# A minibinder for a Bacteroidota TM2 domain-containing protein

The target was a TM2 domain-containing protein from Bacteroidota, possibly a single domain of it.

Target sequence: MDTNKLLAYESRKANPTTIWLLFLFLGWSYGSLDKMGKQIFYYLTLGGLGFWALIRLFTLHGSIKEYNRGVAEQVGLNEEEMFTLNLI

Starting binder: NPHHSPEHAAAMFWLATMRVALQRNLEDNQNYIRLLRRMIREAPSGEARALRRVLRRYRRDVRLLRRAIRRIIAAQA

In silico complex, binder last:
Amino acid sequence: MDTNKLLAYESRKANPTTIWLLFLFLGWSYGSLDKMGKQIFYYLTLGGLGFWALIRLFTLHGSIKEYNRGVAEQVGLNEEEMFTLNLI
Amino acid sequence: NPHHSPEHAAAMFWLATMRVALQRNLEDNQNYIRLLRRMIREAPSGEARALRRVLRRYRRDVRLLRRAIRRIIAAQA
Repeated sequence: MDTNKLLAYESRKANPTTIWLLFLFLGWSYGSLDKMGKQIFYYLTLGGLGFWALIRLFTLHGSIKEYNRGVAEQVGLNEEEMFTLNLI
Repeated sequence: NPHHSPEHAAAMFWLATMRVALQRNLEDNQNYIRLLRRMIREAPSGEARALRRVLRRYRRDVRLLRRAIRRIIAAQA
């Protein structure tokens, strides 16, 4: 692994931990399991943001990975290096 | 019974899905930490210093992920 390319990748990549914790925090911000459950159920049953949020929950991992793969390619990481970083 | 309501079922499904996603993220971060430790052992001191800064960020993220996962497990009980 080329250290300088890895450091460039690290400075430009999307941080999956931050993104997922923000996504969780938005759901948890309703304060309780019952309130969160009511909000999710309401949006799922009446359409709107609930379905979009649910779809995003399943697609977010791939979206972050695809973005970070692009960053890795831009900084010059090769296939073996990207495989080591679980980008491919 | 609140444990059988549609609202409770939706919350449990969401929590289970989030738990899987956070656990995957945690495992990826732990693998990355192992890689960083290996690179630090082999790197010149200047590069090792920069790599240690990155390692500290990942260690913080692991702590945050573990904390979040524990809260989800507690909420599922």

All structures and binding outcomes here were predicted by computer, and none was measured.

## The end of the binder's second helix

The first step was A75E. Binder Ala75, near the end of the second helix, only grazed target Trp28 and Leu33. Predicted binding was essentially unchanged, so the starting binder remained the working design. Glu75 rested against target Leu33 and Asp34 and hydrogen-bonded to the Asp34 backbone, but the nearness of two negative charges may have cancelled any benefit.

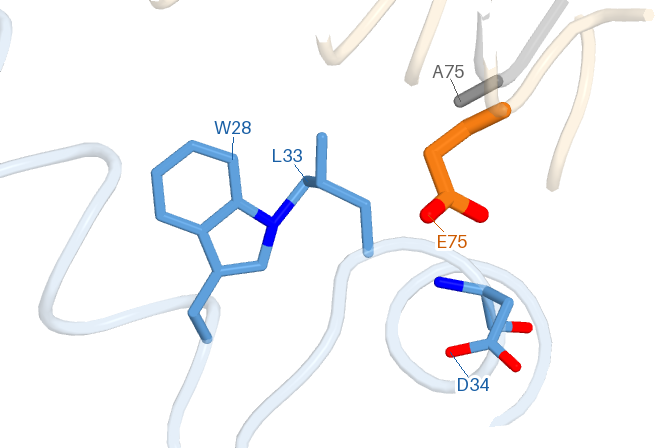
A75E beside target Trp28, Leu33 and Asp34, with the old side chain gray, the new one orange and target residues blue. Dashes in these pictures mark polar contacts in a single prediction; a bond that most other predictions lack is treated as absent in the text.

## Around target Trp20 and Glu10

Next came T17N+N25E, both in the first helix. Binder Thr17 lay against target Leu57 and Phe58, while binder Asn25 touched target Pro16 and hydrogen-bonded to its backbone and to target Thr17. The predicted effect was positive, and the pair entered the working design. Asn17 kept the same neighbors, whereas Glu25 switched to packing against target Trp20 and hydrogen-bonding to Trp20 and His61. A longer side chain that accepts hydrogen bonds plausibly suited those ring NH groups, though this step could not separate the replacements.

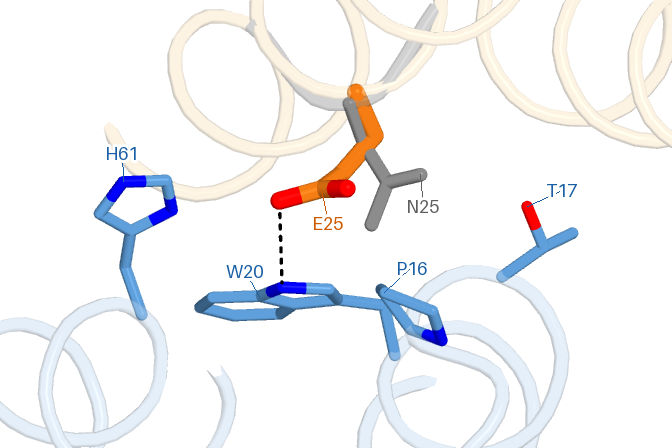
N25E with target Pro16, Thr17, Trp20 and His61.

Y58A removed a ring from the binder's second helix that had leaned on target Glu10 and hydrogen-bonded to Glu10 and Lys13. Predicted binding was stronger, and Ala58 was carried forward. It made no lasting target contact, but binder Tyr32 now reached target Leu6, and binder Arg71 met target Trp28. Perhaps the bulky ring had kept the helices from settling, at a cost its hydrogen bonds did not repay.

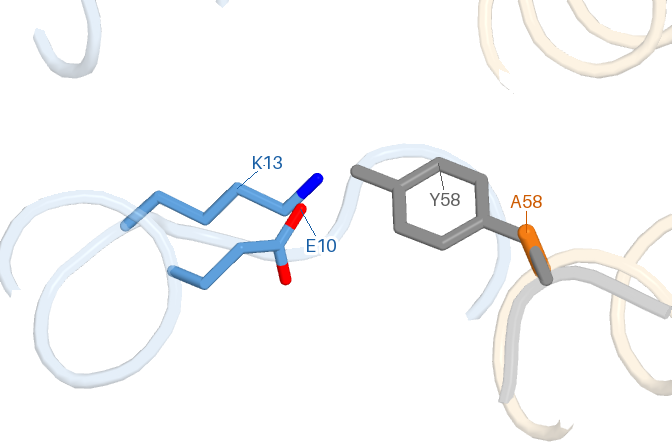
Y58A with target Glu10 and Lys13.

A50P+R71N altered the second helix, where binder Ala50 touched target Leu7 and Arg71 lay on target Trp28. The pair made no real difference to predicted binding and was not kept. Pro50 still met Leu7, while Asn71 lost hold of the target, suggesting that the new Trp28 contact mattered little.

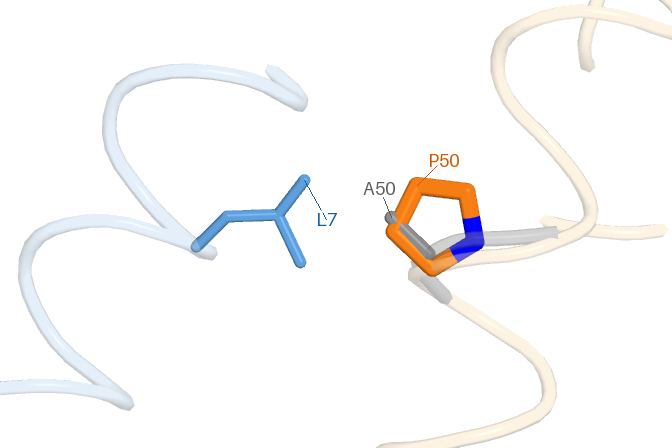
A50P with target Leu7.

## The first helix and the target's hydrophobic surface

In W14M+R24S, binder Trp14 started out among target Phe23, Ile40, Leu54 and Leu57, and binder Arg24 packed against and hydrogen-bonded to target His61. The change was predicted to destabilize the complex and was dropped. Met14 retained only Leu54 and Leu57, Ser24 no longer reached the target, and binder Arg71 left Trp28. Either the missing ring or the shortened reach toward His61 could have been responsible.

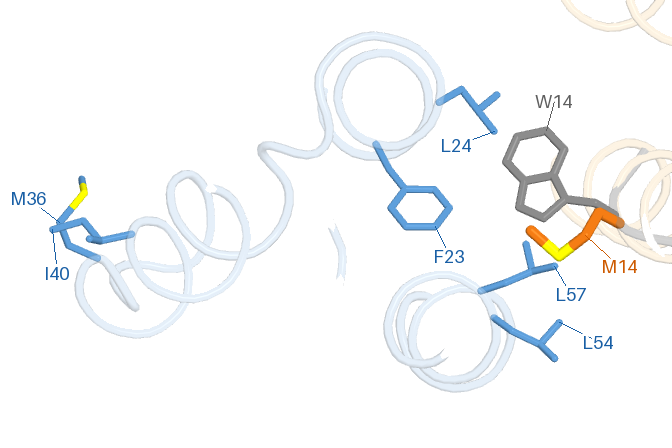
W14M among target Phe23, Leu24, Met36, Ile40, Leu54 and Leu57.

P6S+A10F lay at the start of the first helix. Binder Pro6 touched target Phe41, and Ala10 brushed target Gly37, Ile40 and Phe41. Predicted binding held level, and the working design stayed as it was. Neither new side chain found a steady partner, so this end of the helix probably contributed little through direct packing.

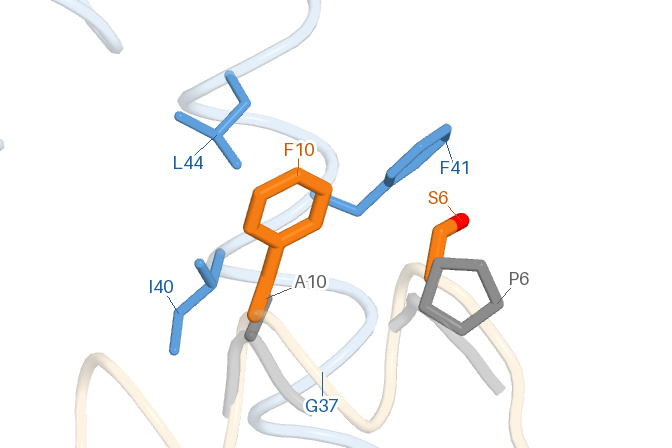
P6S+A10F near target Gly37, Ile40, Phe41 and Leu44.

## Both ends of the interface and the Trp20 face

M39A shortened a side chain late in the binder's first helix that had nestled against target Met1, Thr3 and Leu6. It was predicted to diminish binding, so Met39 stayed. Ala39 reached none of them. Binder Leu51 gained target Leu7, but Tyr32 lost target Leu6 and Arg71 lost target Trp28. Methionine's long, flexible, nonpolar chain seemed to fill a space that a methyl group left open.

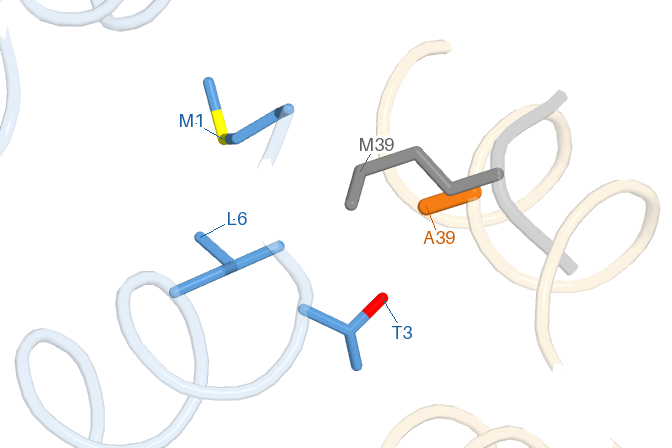
M39A with target Met1, Thr3 and Leu6.

W14F+R71A replaced binder Trp14, on the target's Phe23, Ile40, Leu54 and Leu57 patch, and Arg71, on target Trp28. The predicted effect was neutral, and neither replacement was adopted. Phe14 packed against Phe23 and Leu57, while Ala71 had no stable partner. A smaller ring appeared adequate, and Arg71 again looked dispensable.

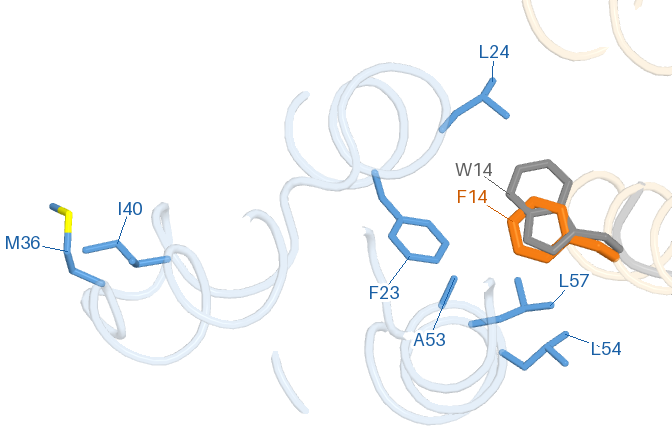
W14F among target Phe23, Leu24, Met36, Ile40, Ala53, Leu54 and Leu57.

With R24K+M39D, the residues changed were binder Arg24, bonded to target His61, and Met39, against target Met1, Thr3 and Leu6. Predicted binding was weaker, and the pair was discarded. Lys24 kept the positive charge but not the contact, Asp39 only skimmed Met1 and Leu6, and the binder's Arg71 again parted from target Trp28. A short, charged side chain was probably ill suited to Met39's largely nonpolar surroundings, though Lys24 may have shared the cost.

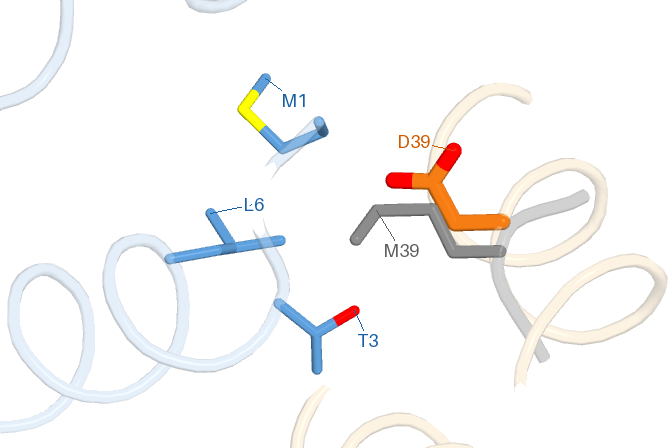
M39D with target Met1, Thr3 and Leu6.

A21T+L22E changed neighbors in the binder's first helix that both rested on target Trp20. The predicted effect was negative, so both originals were retained. Thr21 stayed on Trp20, Glu22 moved to target Leu24, and binder Met18 picked up target Trp28. Meanwhile, the hydrogen bonds from binder Arg24 to His61 and from binder Glu25 to Trp20 disappeared. Extra bulk or polarity beside the tryptophan may have disturbed that arrangement.

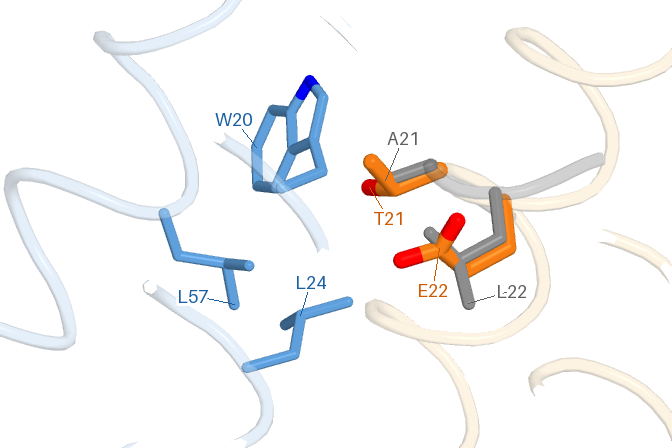
A21T+L22E with target Trp20, Leu24 and Leu57.

W14F was then tried alone, on the binder ring that contacted target Phe23, Ile40, Leu54 and Leu57. Predicted binding hardly moved, and Trp14 remained. Phe14 kept all those partners except Ile40, implying that the patch did not require tryptophan's size or its NH group.

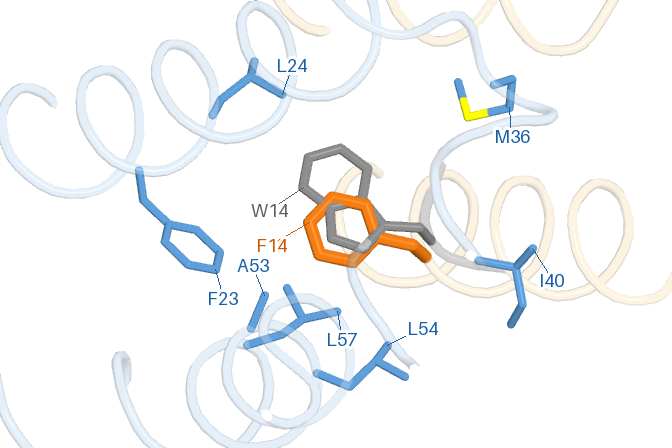
W14F alone, with target Phe23, Leu24, Met36, Ile40, Ala53, Leu54 and Leu57.

R24H+M39V returned to binder Arg24 at target His61 and Met39 at target Met1, Thr3 and Leu6. Together they were predicted to destabilize the complex and were set aside. His24 touched His61 without a hydrogen bond, and Val39 reached only Met1. Binder Glu47 gained hydrogen bonds to target Thr3 and Asn4, and Leu51 met target Leu6, but Asp28 lost its bond to target Asn86 and Tyr32 slipped off Leu6. Valine was nonpolar but likely too short, although histidine's part could not be separated out.

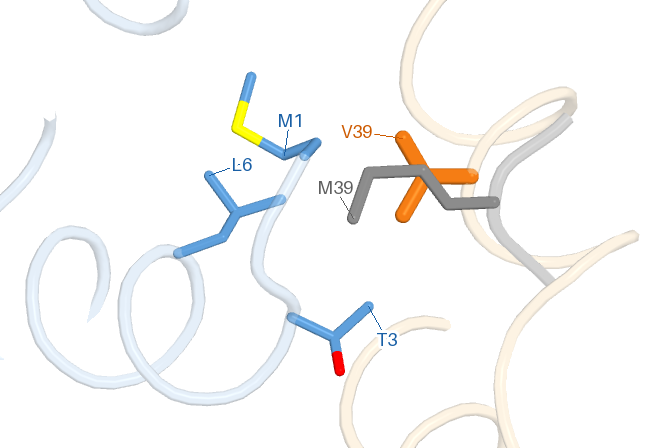
M39V with target Met1, Thr3 and Leu6.

## The outer stretches of the first helix

E42R reversed a charge late in the binder's first helix, where Glu42 had no regular target contact. Predicted binding was unaffected, and the replacement was not kept. Arg42 also stayed clear of the target, which probably explained why its charge mattered so little.

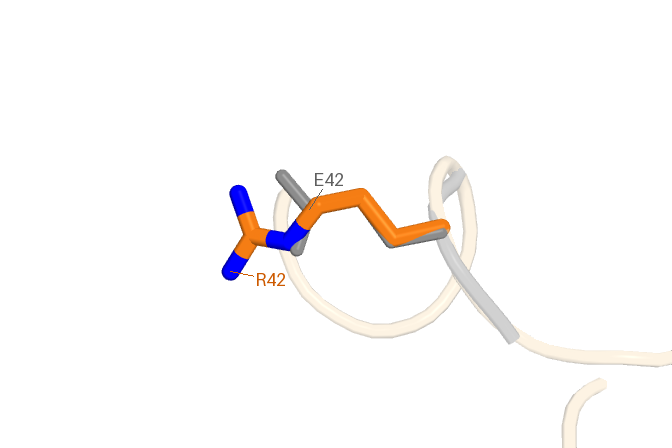
E42R, with no target residue near enough to be drawn.

E7F+W14F involved binder Glu7, which lay against target Gly37, Lys38 and Phe41, and Trp14, on target Phe23, Ile40, Leu54 and Leu57. This combination was predicted to boost binding and became the working design. Phe14 packed against Phe23, Ala53, Leu54 and Leu57, while Phe7 had no persistent target contact. Since W14F alone had been neutral, Phe7 or the loss of Glu7 evidently played a part, perhaps only alongside Phe14. The contacts did not show how.

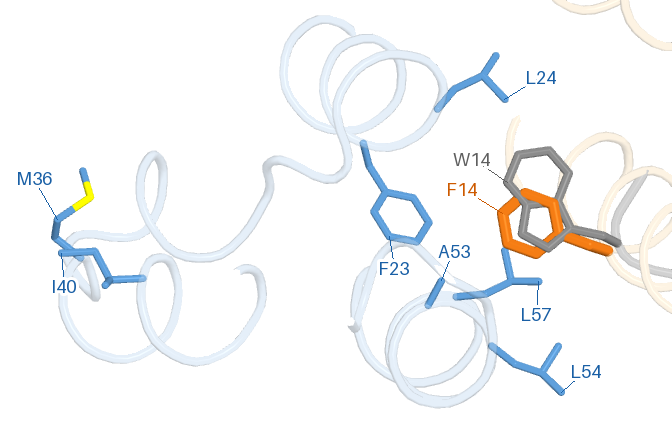
W14F from the E7F+W14F step, among target Phe23, Leu24, Met36, Ile40, Ala53, Leu54 and Leu57.

## Around target Thr17 and Trp20

A50L+L65K changed second-helix residues Ala50, against target Leu7, and Leu65, against target Thr17. The predicted effect was negative, leaving the working design unchanged. Both contacts survived, with new hydrogen bonds from Lys65 to target Thr17 and from binder Glu47 to target Thr3. However, binder Asn29 lost its bond to Thr17, and Arg57 lost its salt bridge to target Glu10. Lysine may have displaced Asn29, or the larger Leu50 may have nudged the helix.

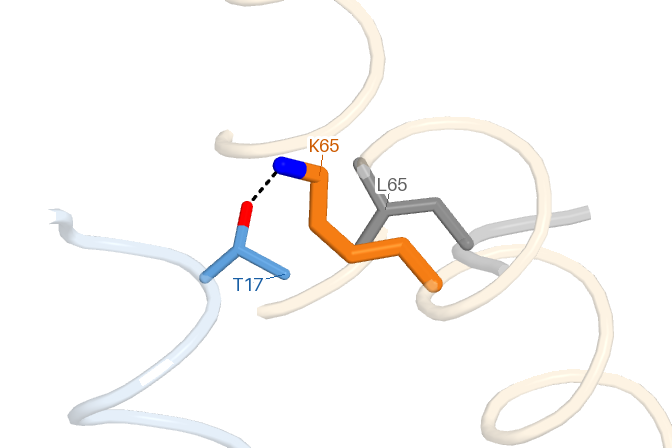
L65K with target Thr17.

F13Y+L22Q added polar groups to the first helix, where binder Phe13 lay on target Leu54 and Phe58, and Leu22 on target Trp20. Predicted binding weakened, so the pair was dropped. Both new residues kept the same partners, so the contacts offered no explanation. One possibility was that a hydroxyl or amide was partly shielded from water without gaining a hydrogen bond.

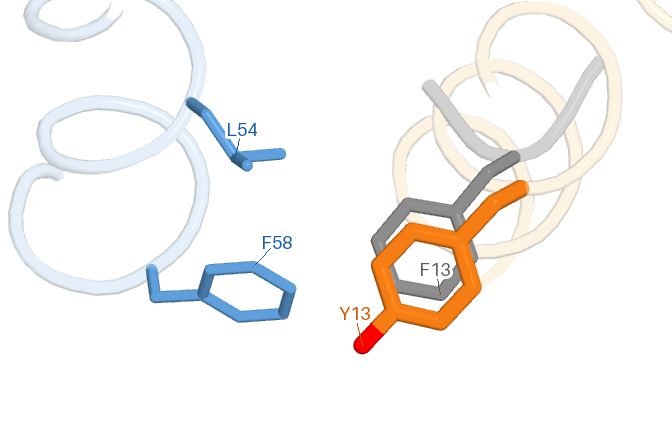
F13Y with target Leu54 and Phe58.

E25N restored the original residue in place of binder Glu25, which packed against and hydrogen-bonded to target Trp20. The reversal was predicted to diminish binding, and Glu25 stayed. Asn25 returned to target Pro16 and Thr17, forming its old hydrogen bonds. This isolated a benefit of glutamate, and suggested that reaching Trp20 was worth more than those bonds.

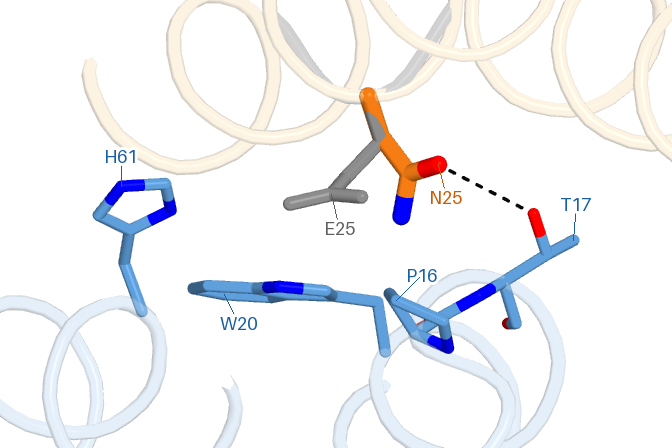
E25N with target Pro16, Thr17, Trp20 and His61.

L65A trimmed binder Leu65, which rested on target Thr17. Predicted binding was weaker, and leucine was retained. Ala65 scarcely reached Thr17, and although binder Glu25 gained target Pro16, Leu22 came off target Trp20. Leucine's nonpolar bulk probably helped seat both helices, which would also fit the earlier result with lysine.

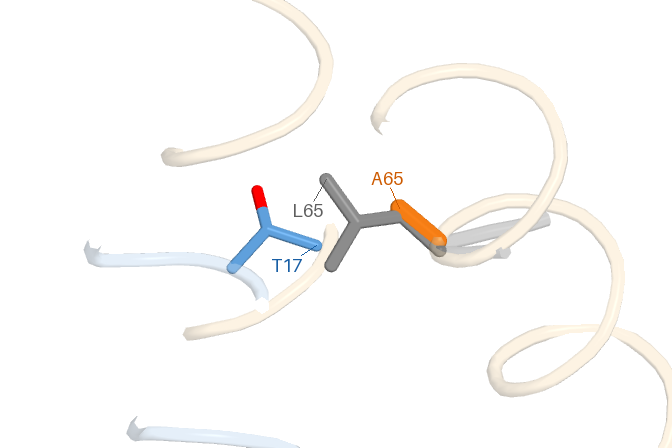
L65A with target Thr17.

## What the target wants from a binder

The best design carried E7F+W14F+T17N+N25E+Y58A. Its predicted binding was far stronger than the starting binder's, and its interface was modelled with confidence.

Final binder: NPHHSPFHAAAMFFLANMRVALQRELEDNQNYIRLLRRMIREAPSGEARALRRVLRRARRDVRLLRRAIRRIIAAQA

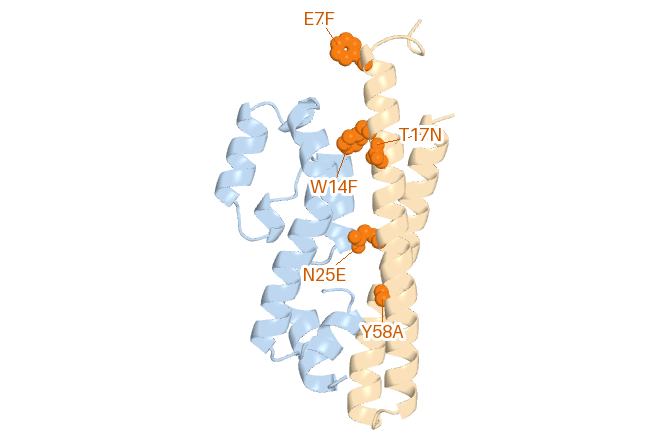
The final complex, with the target pale blue, the binder pale orange and the side chains that differ from the start as orange spheres.

The predictions favored a nonpolar face on the first helix, with binder Phe13, Phe14, Met18, Ala21 and Leu22 covering target Trp20, Phe23, Leu24, Ala53, Leu54, Leu57 and Phe58. Either aromatic ring tried served at position 14, with phenylalanine coming out ahead when paired with Phe7. The clearest single-residue preferences were for glutamate at binder position 25 to reach target Trp20, long nonpolar methionine at 39 against target Met1, Thr3 and Leu6, leucine at 65 against target Thr17, and small alanine over tyrosine at 58.

Polar contacts completed the modelled interface: binder Tyr32 and Arg57 with target Glu10, Asp28 with target Asn86, Asn29 with target Thr17, and Asp61 with target Asn15. These binder residues were never varied. Arg24 beside target His61 looked worth keeping, though it was never replaced alone.

The predictions argued against shortening binder Met39 or Leu65 and, less conclusively, against adding polarity at positions 13, 21 and 22. The replacements tried at peripheral binder positions 6, 10, 42, 71 and 75 offered little, and extra hydrogen bonds were no guarantee of stronger predicted binding.